Target, a leucyl aminopeptidase from Candidatus Brocadiales (possibly one domain of it): MFGLLYQALVLNYALAVYSVFVTLSRYMQYSETDAIAIIERFKKRPIIDLDTLFNRGIVPVYKDVAGETAGAILALNPENPWWLTWVIKITFKSTLGKWTGKKFITPFYKEKKGYGINLFNSRNFPQYFKFDTYIKNAYVDGKPSLALDYRPYHLCTIGLVDEVRKIKDGQCLGRAYYIFPWRRQAWFVGYFVLCNLGKDFTS

Starting minibinder, 75 residues: DDVDDDDFDDLTPEEEFEAFILWLLYYYYVTRRLGPEAPDPDADDDPDAPYYLRPAFVRRFRRLLLAYLRAKRAA

Predicted complex (target, then binder):
């Protein structure tokens, strides 16, 4: 009697732990496989198509990007100087492992900034390059966008500002800019995409 | 302040890369002396932004960069 009860309790505990693990993997809005497929389609788009999609996009609210996203670098500005392409590749593709997306940690509102961090495929530095999030008018058309502002945090990103818009539920496009002290305007670097992987909110 | 935006219109890619490296070094040295400001969303509501993000900080760098480029080109 007691042996059967003990074995039932142990089995029920193991099933509960397994159930929690399975449930956590189901809270993503896009699976990694689905996100990869979406991203691969965006990688094929020429910069003119990305311009059209971005210009039609709307400013996301926090719930549109909350938690972890999968991302990839898309078309770059063909007028980038050769050294800038090198800096991008070193920063996001080699030294810390491959850039895999962004995590939006705290909410943002009209009058209050949030923050987030970039995600890397790295054992030692899986999360790096912090940014503030706030709403501002985009450089490209003066309409609202979500700004990702890296300038306060890290030496290698002191000129980096991204502008993000929602183009479809769970999908955002971003325009990356570098602000150089010797230029009048923020320099457009290229596009990236974010696919929301979903996040279970405990509160 | 005689540095005009037009003074930088003719940078070669190599000169622009040098300017980028010098900007990172200049920023590092100044912020190291002042210390990095802790990220705080509520602190960003303060109209008194840190010295190293203000236009005067950028104008000083532009002046130094222009002097450097002129000295290098003259050599």
């Amino acid at each position: 009697m007691f042996g059967l009860l003990y074995q039932a309790l142990v089995l029920n505990y193991a099933l509960a732990v397994y159930s929690v693990f399975v449930t956590l993997s189901r809270y993503m809005q896009y699976s990694e496989t689905d996100a990869i497929a979406i991203i691969e389609r965006f990688k094929k788009r020429p910069i003119i198509d990305l311009d059209t999609l971005f210009n039609r996009g709307i400013v996301p609210v926090y719930k549109d990007v909350a938690g972890e996203t999968a991302g990839a670098i898309l078309a770059l500005n063909p007028e980038n100087p050769w050294w800038l392409t090198w800096v991008i590749k070193i920063t996001f593709k080699s030294t810390l492992g491959k850039w895999t997306g962004k995590k939006f940690i705290t909410p943002f509102y009209k009058e209050k900034k949030g923050y987030g961090i970039n995600l890397f495929n790295s054992r030692n530095f899986p999360q790096y390059f912090k940014f503030d999030t706030y709403i501002k008018n985009a450089y490209v058309d003066g309409k609202p966008s979500l700004a990702l502002d890296y300038r306060p945090y890290h030496l290698c990103t002191i000129g980096l500002v991204d502008e993000v818009r929602k183009i479809k539920d769970g999908q955002c496009l971003g325009r990356a800019y570098y602000i150089f002290p010797w230029r009048r305007q923020a320099w457009f670097v290229g596009y990236f995409v974010l696919c929301n992987l979903g996040k279970d909110f405990t509160s | 302040d005689d540095v005009d935006d037009d003074d930088f219109d003719d940078l070669t890619p190599e000169e622009e890369f040098e300017a980028f490296i010098l900007w990172l070094l200049y920023y590092y040295y100044v912020t190291r002396r002042l210390g990095p400001e802790a990220p705080d969303p509520d602190a960003d509501d303060d109209p008194d932004a840190p010295y190293y993000l203000r236009p005067a900080f950028v104008r000083r760098f532009r002046r130094l960069l222009l002097a450097y480029l002129r000295a290098k080109r003259a050599a």

The site centred on a target loop bearing Pro181, Trp182, Arg183 and Arg184, along with Trp83, Leu155 and Ile158. The binder covered it with two helices and an acidic N-terminal loop. All structures and binding effects here were computed, not measured.

Predicted affinity after Leu11Ile/Tyr28Glu stood about level with that of the running best, the starting design, which was retained. Ile11 lay against target Trp182 as the loop leucine had, and Glu28 in helix 1, like the tyrosine, only grazed target Leu155.

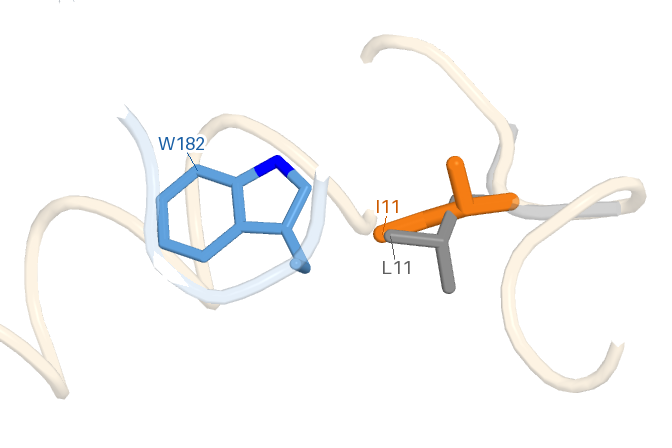
Leu11Ile beside target Trp182, with the old side chain gray, the new one orange and target residues blue. Here and below, any dashes link polar atoms that lie close in one sampled model; some don't hold up in repeat predictions, and the text doesn't count them.

The modelled outcome for Asp5Glu/Phe61Leu was a large loss, with no reliable pose. The binder's loop residue Asp5 had rested on target Arg184, and Phe61 in helix 2 on target Pro181 and Trp182. Leucine may cover those rings poorly, though either mutation could have been responsible.

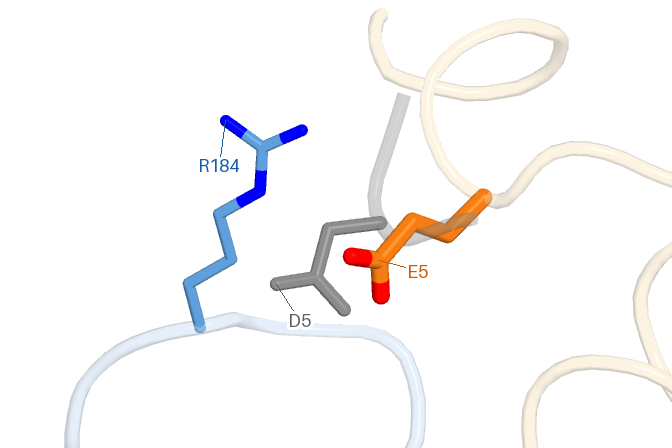
Asp5Glu beside target Arg184.

Trp23Lys/Leu24Met was predicted to make the binder stick far less tightly, and its placement became uncertain. In helix 1, Trp23 had packed against target Ile158 and Pro181, and Leu24 against target Leu155 and Ile158. A charged lysine probably suited this nonpolar patch badly.

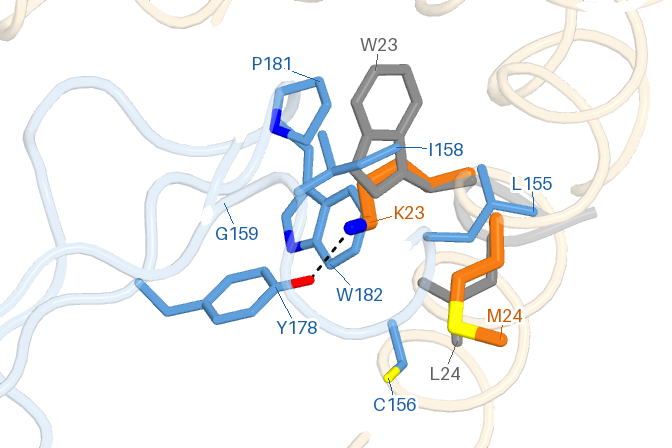
Trp23Lys/Leu24Met among target Leu155, Ile158, Pro181 and Trp182.

The Asp5Glu/Arg62Trp mutant was dropped, with much weaker computed binding and no dependable pose. Arg62 in helix 2 had hydrogen-bonded to the backbone of target Pro181, which a rigid indole might not manage. Asp5Glu, again altering the contact with target Arg184, could also have contributed.

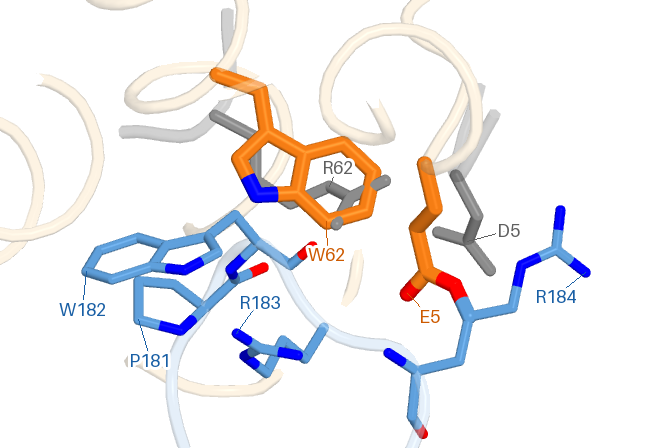
Asp5Glu/Arg62Trp near target Pro181, Trp182 and Arg184.

Predicted affinity after Pro50Val/Arg62Leu stood far above that of the running best, and both mutations were carried forward. Val50 packed on target Ile179, where the loop proline had made no lasting contact. Leu62 traded arginine's hydrogen bond for packing against target Pro181 and Trp182. Binder Ala49 gained a backbone hydrogen bond to target Arg151, while binder Tyr52 and Pro13 reached target Pro152 and Trp82, respectively. This wider footprint apparently outweighed losing the contacts of binder Asp6 with target Arg184 and binder Val58 with target Pro181.

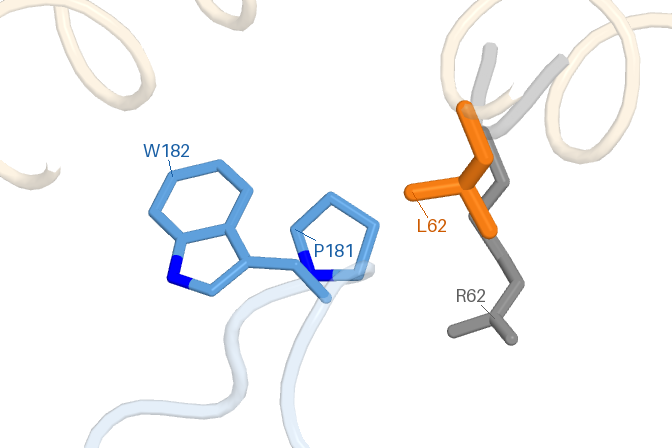
Arg62Leu beside target Pro181 and Trp182.

For Leu11His/Trp23Leu, the computed result was a heavy loss, without a trustworthy pose. Leu11 had touched target Trp182, while Trp23 had spanned target Ile158, Pro181 and Trp182. Leucine is nonpolar but perhaps too small for that span, and histidine added polarity beside the target's indole.

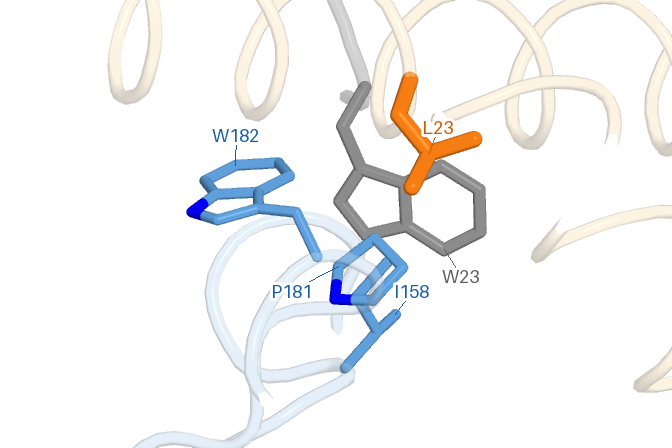
Trp23Leu laid onto the earlier design's pose, with target Ile158, Pro181 and Trp182.

Glu14Asp/Phe61Leu loosened the predicted grip greatly. Asp14 in helix 1 preserved the hydrogen bond to target Trp82, but Leu61 kept target Pro181 and lost Trp182, suggesting that phenylalanine's reach mattered. Binder Asp6 regained its salt bridge, while binder Pro13, Leu24 and Ala49 lost their contacts with target Trp82, Ile158 and Arg151, respectively.

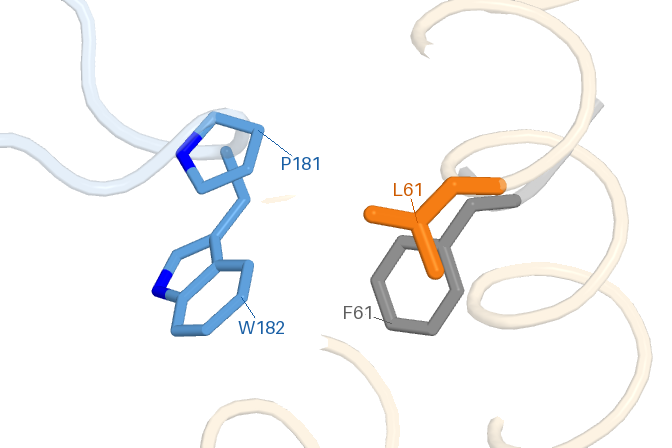
Phe61Leu beside target Pro181 and Trp182.

The Phe8Ile/Glu16Leu mutant was discarded, as it was expected to bind far worse and could not be placed reliably. Loop residue Phe8 had leaned on target Trp182. Glu16 in helix 1 had packed against target Trp83 and Trp182, hydrogen-bonded to the latter and formed a salt bridge with target Arg183. A leucine side chain can make neither polar interaction.

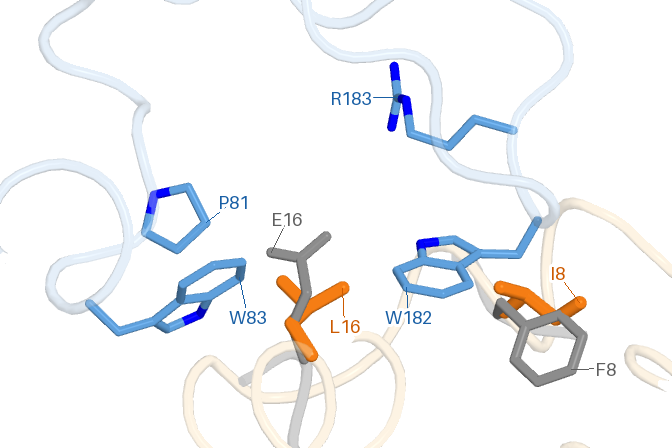
Phe8Ile/Glu16Leu near target Trp83, Trp182 and Arg183.

Modelled affinity after Glu16Phe/Tyr52Phe fell far below that of the running best, and the pose was unresolved. Phe52 retained the ring that had lain against target Arg151 and Pro152. Phe16 was the more drastic change and the likelier cause, replacing the charge partner of target Arg183 with nonpolar bulk.

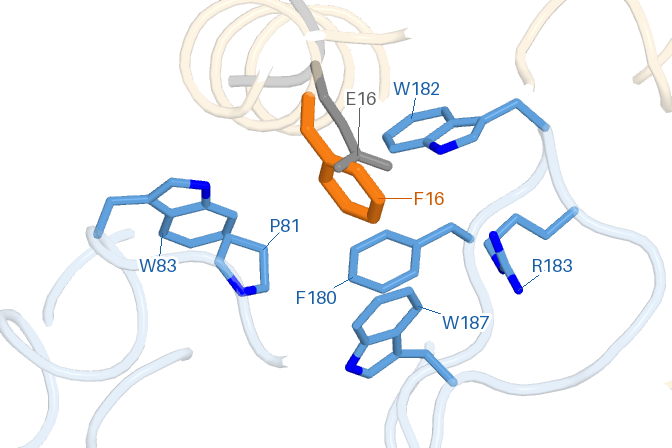
Glu16Phe among target Trp83, Trp182 and Arg183.

The predicted outcome for Asp6Ser/Leu62Asn was a loss. Ser6 gave up a faint contact with target Arg184. Asn62 touched target Pro181 and hydrogen-bonded to its backbone, but no longer covered Trp182, which suggests that the bond was a poor substitute for nonpolar packing. The target's Arg184 switched its salt bridge from binder Asp9 to Asp5, and binder Phe20 and Tyr27 lost some packing.

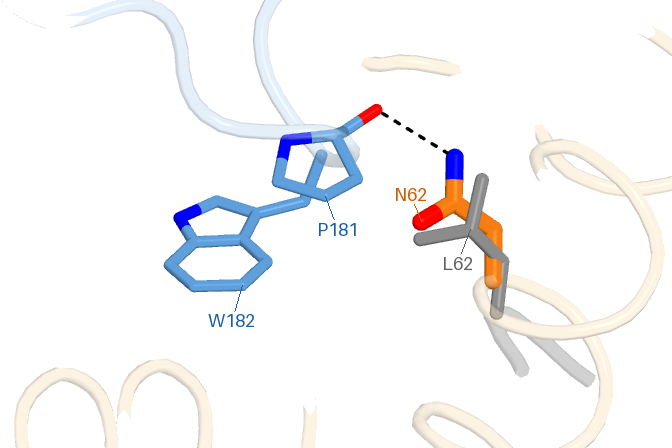
Leu62Asn beside target Pro181 and Trp182.

Asp6Ser/Leu62Phe made the modelled binder stick much less tightly. Ser6 still brushed target Arg184 and Phe62 still met target Pro181 and Trp182, so the contacts did not explain the drop. Since the previous mutant shared Asp6Ser, phenylalanine appeared less suitable here than asparagine, perhaps because of its bulk.

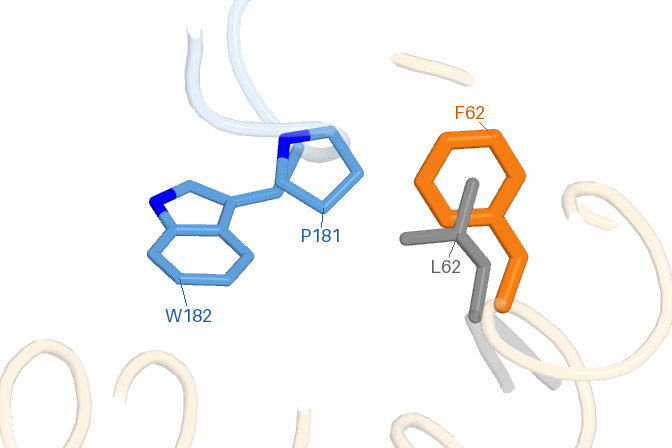
Leu62Phe with target Pro181 and Trp182.

The Glu14Asn/Leu62Phe mutant was set aside, with far poorer predicted binding. Asn14 kept the hydrogen bond to target Trp82, and Phe62 kept leucine's partners. Binder Asp6 recovered its salt bridge, but binder Pro13, Leu24 and Tyr52 lost packing, possibly because the larger ring shifted the binder.

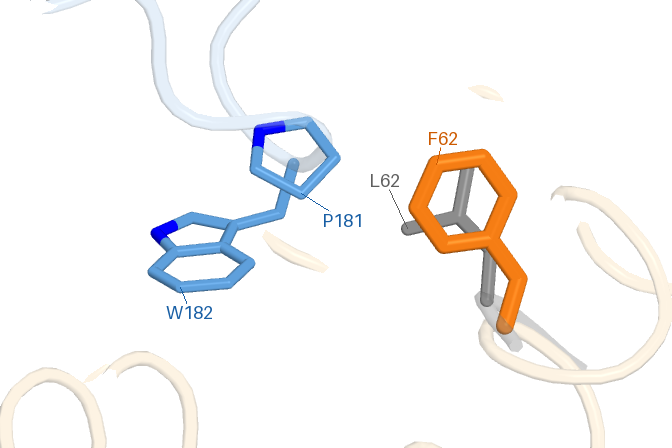
Leu62Phe next to target Pro181 and Trp182.

Computed affinity after Glu16Met/Phe20Leu lay far below that of the running best, and no convincing pose emerged. Methionine removed the charge facing target Arg183. Phe20 in helix 1 had nestled among target Trp83, Tyr178, Phe180 and Trp182, an aromatic cluster that leucine would probably fill less well.

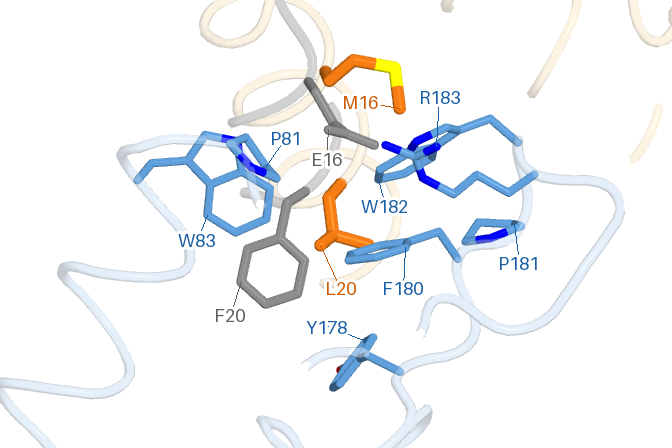
Glu16Met/Phe20Leu laid onto the earlier design's pose, with target Trp83, Tyr178, Phe180, Trp182 and Arg183.

For Glu16Asp/Leu62Trp, the prediction was a large loss, with the binder's position left in doubt. Aspartate kept the charge that had paired with target Arg183, on a shorter arm. Trp62 may have crowded target Pro181 and Trp182, in line with the other aromatic substitutions there.

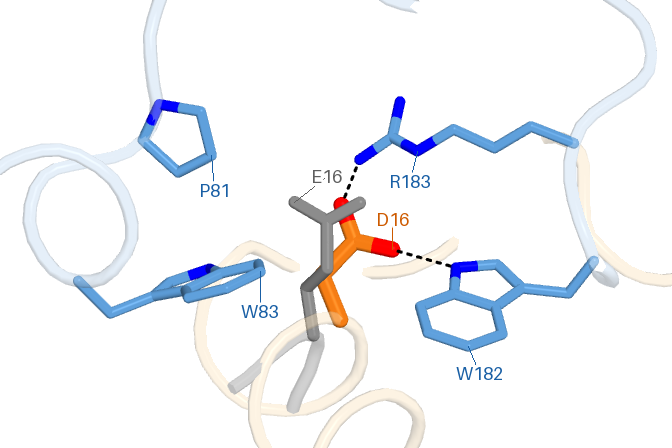
Glu16Asp near target Trp83, Trp182 and Arg183.

Phe8Ile/Phe17Tyr was predicted to weaken the binder's hold. Ile8 still packed on target Trp182, and Tyr17 in helix 1 on target Trp83, but binder Asp9 lost its salt bridge to target Arg184. A pose survived here with Phe8Ile, pointing to Glu16Leu as the main problem in their earlier pairing.

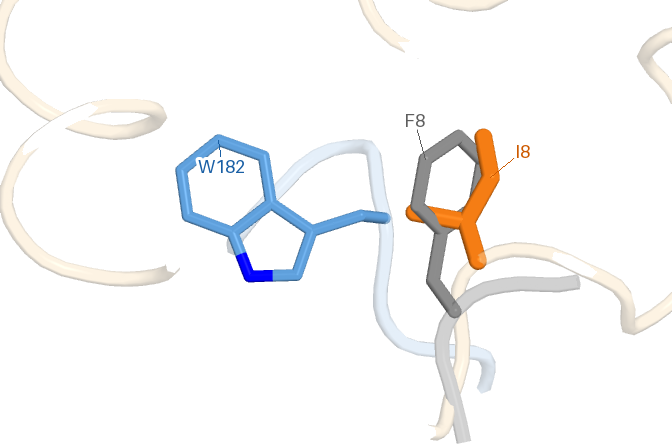
Phe8Ile beside target Trp182.

The Trp23Leu/Val50Glu mutant was dropped, with far weaker modelled binding and no credible pose. It shrank the side chain spanning target Ile158, Pro181 and Trp182, and put a charge where valine had met target Ile179. Either could have disrupted the nonpolar packing.

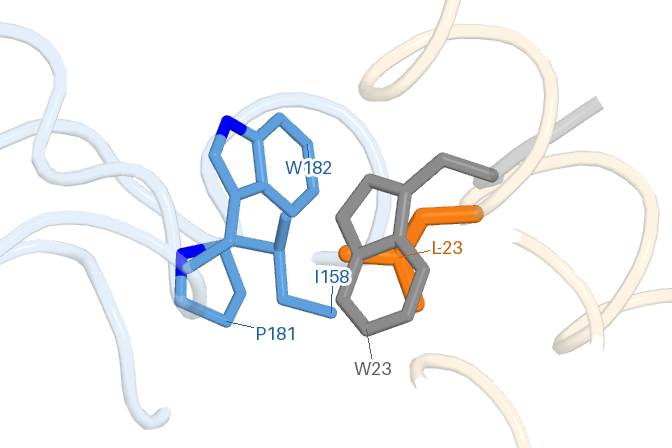
Trp23Leu with target Ile158, Pro181 and Trp182.

Predicted affinity after Leu11Ile/Arg60Glu stood above that of the running best, and both mutations were carried forward. Ile11 only skimmed target Trp182, where leucine had packed, and position 60 in helix 2 made no persistent target contact before or after. The contacts did not explain the gain, although extra negative charge might suit an arginine-bearing site.

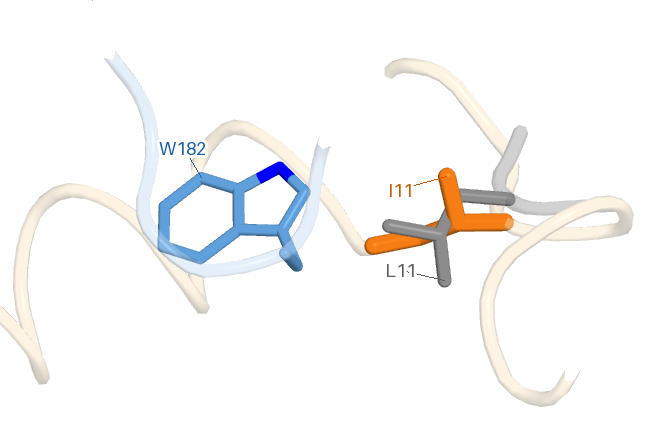
Leu11Ile next to target Trp182.

The computed outcome for Glu16Asp/Val50Gln was a loss. Asp16 kept the hydrogen bond to target Trp182 and the salt bridge to target Arg183, but packed only on Trp83, no longer on Trp182. Gln50 retained valine's backbone hydrogen bond to target Arg151 and its contact with Ile179, and binder Asp44 gained a backbone hydrogen bond to target Lys113. Shorter reach at 16 or greater polarity at 50 may have been the cost.

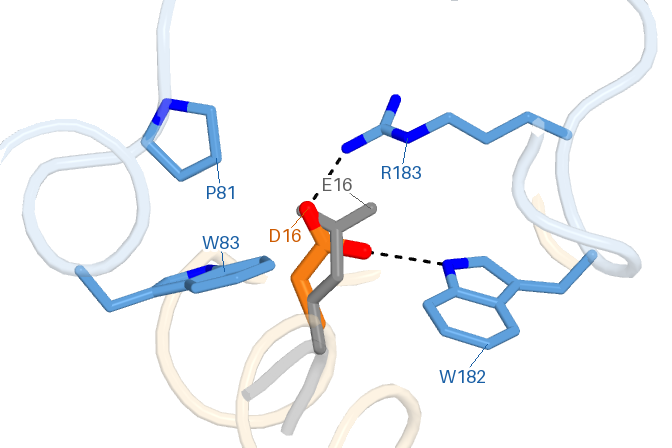
Glu16Asp with target Trp83, Trp182 and Arg183.

The best design overall carried Leu11Ile/Pro50Val/Arg60Glu/Arg62Leu, with a confidently modelled interface and far better predicted binding than the start: DDVDDDDFDDITPEEEFEAFILWLLYYYYVTRRLGPEAPDPDADDDPDAVYYLRPAFVREFLRLLLAYLRAKRAA

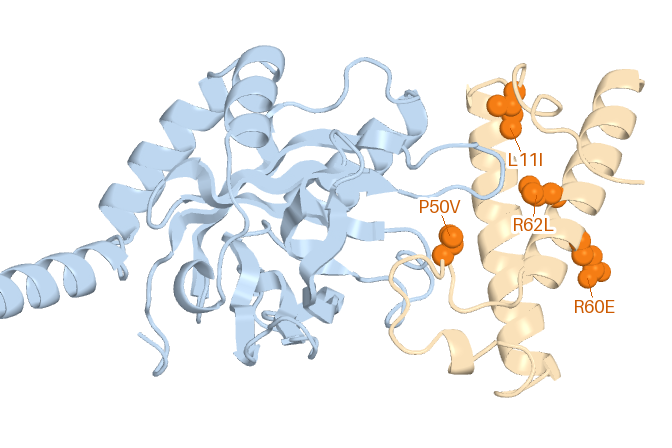
The final complex, with the target pale blue, the binder pale orange and side chains differing from the start as orange spheres.

The predictions favored surrounding the target's Pro181 and Trp182 with nonpolar side chains of the right size: binder Phe8, Phe20, Trp23, Phe61, Leu62 and Leu65. Binder Phe17 covered target Trp83, Leu24 and Tyr27 covered target Leu155 and Ile158, and the loop from Ala49 to Tyr52 extended the interface to target Arg151, Pro152 and Ile179. Among polar residues, the best design kept Glu16 facing target Trp182 and Arg183, Asp9 facing target Arg184, and Glu14 facing target Trp82.

Mutations always came in pairs, so single-position preferences remain inferences. The predictions favored a long acidic side chain at binder position 16, large aromatics at 20, 23 and 61, valine at 50 and leucine at 62. They argued against removing the charge at 16, shrinking those aromatics, making 50 polar or placing an aromatic ring at 62.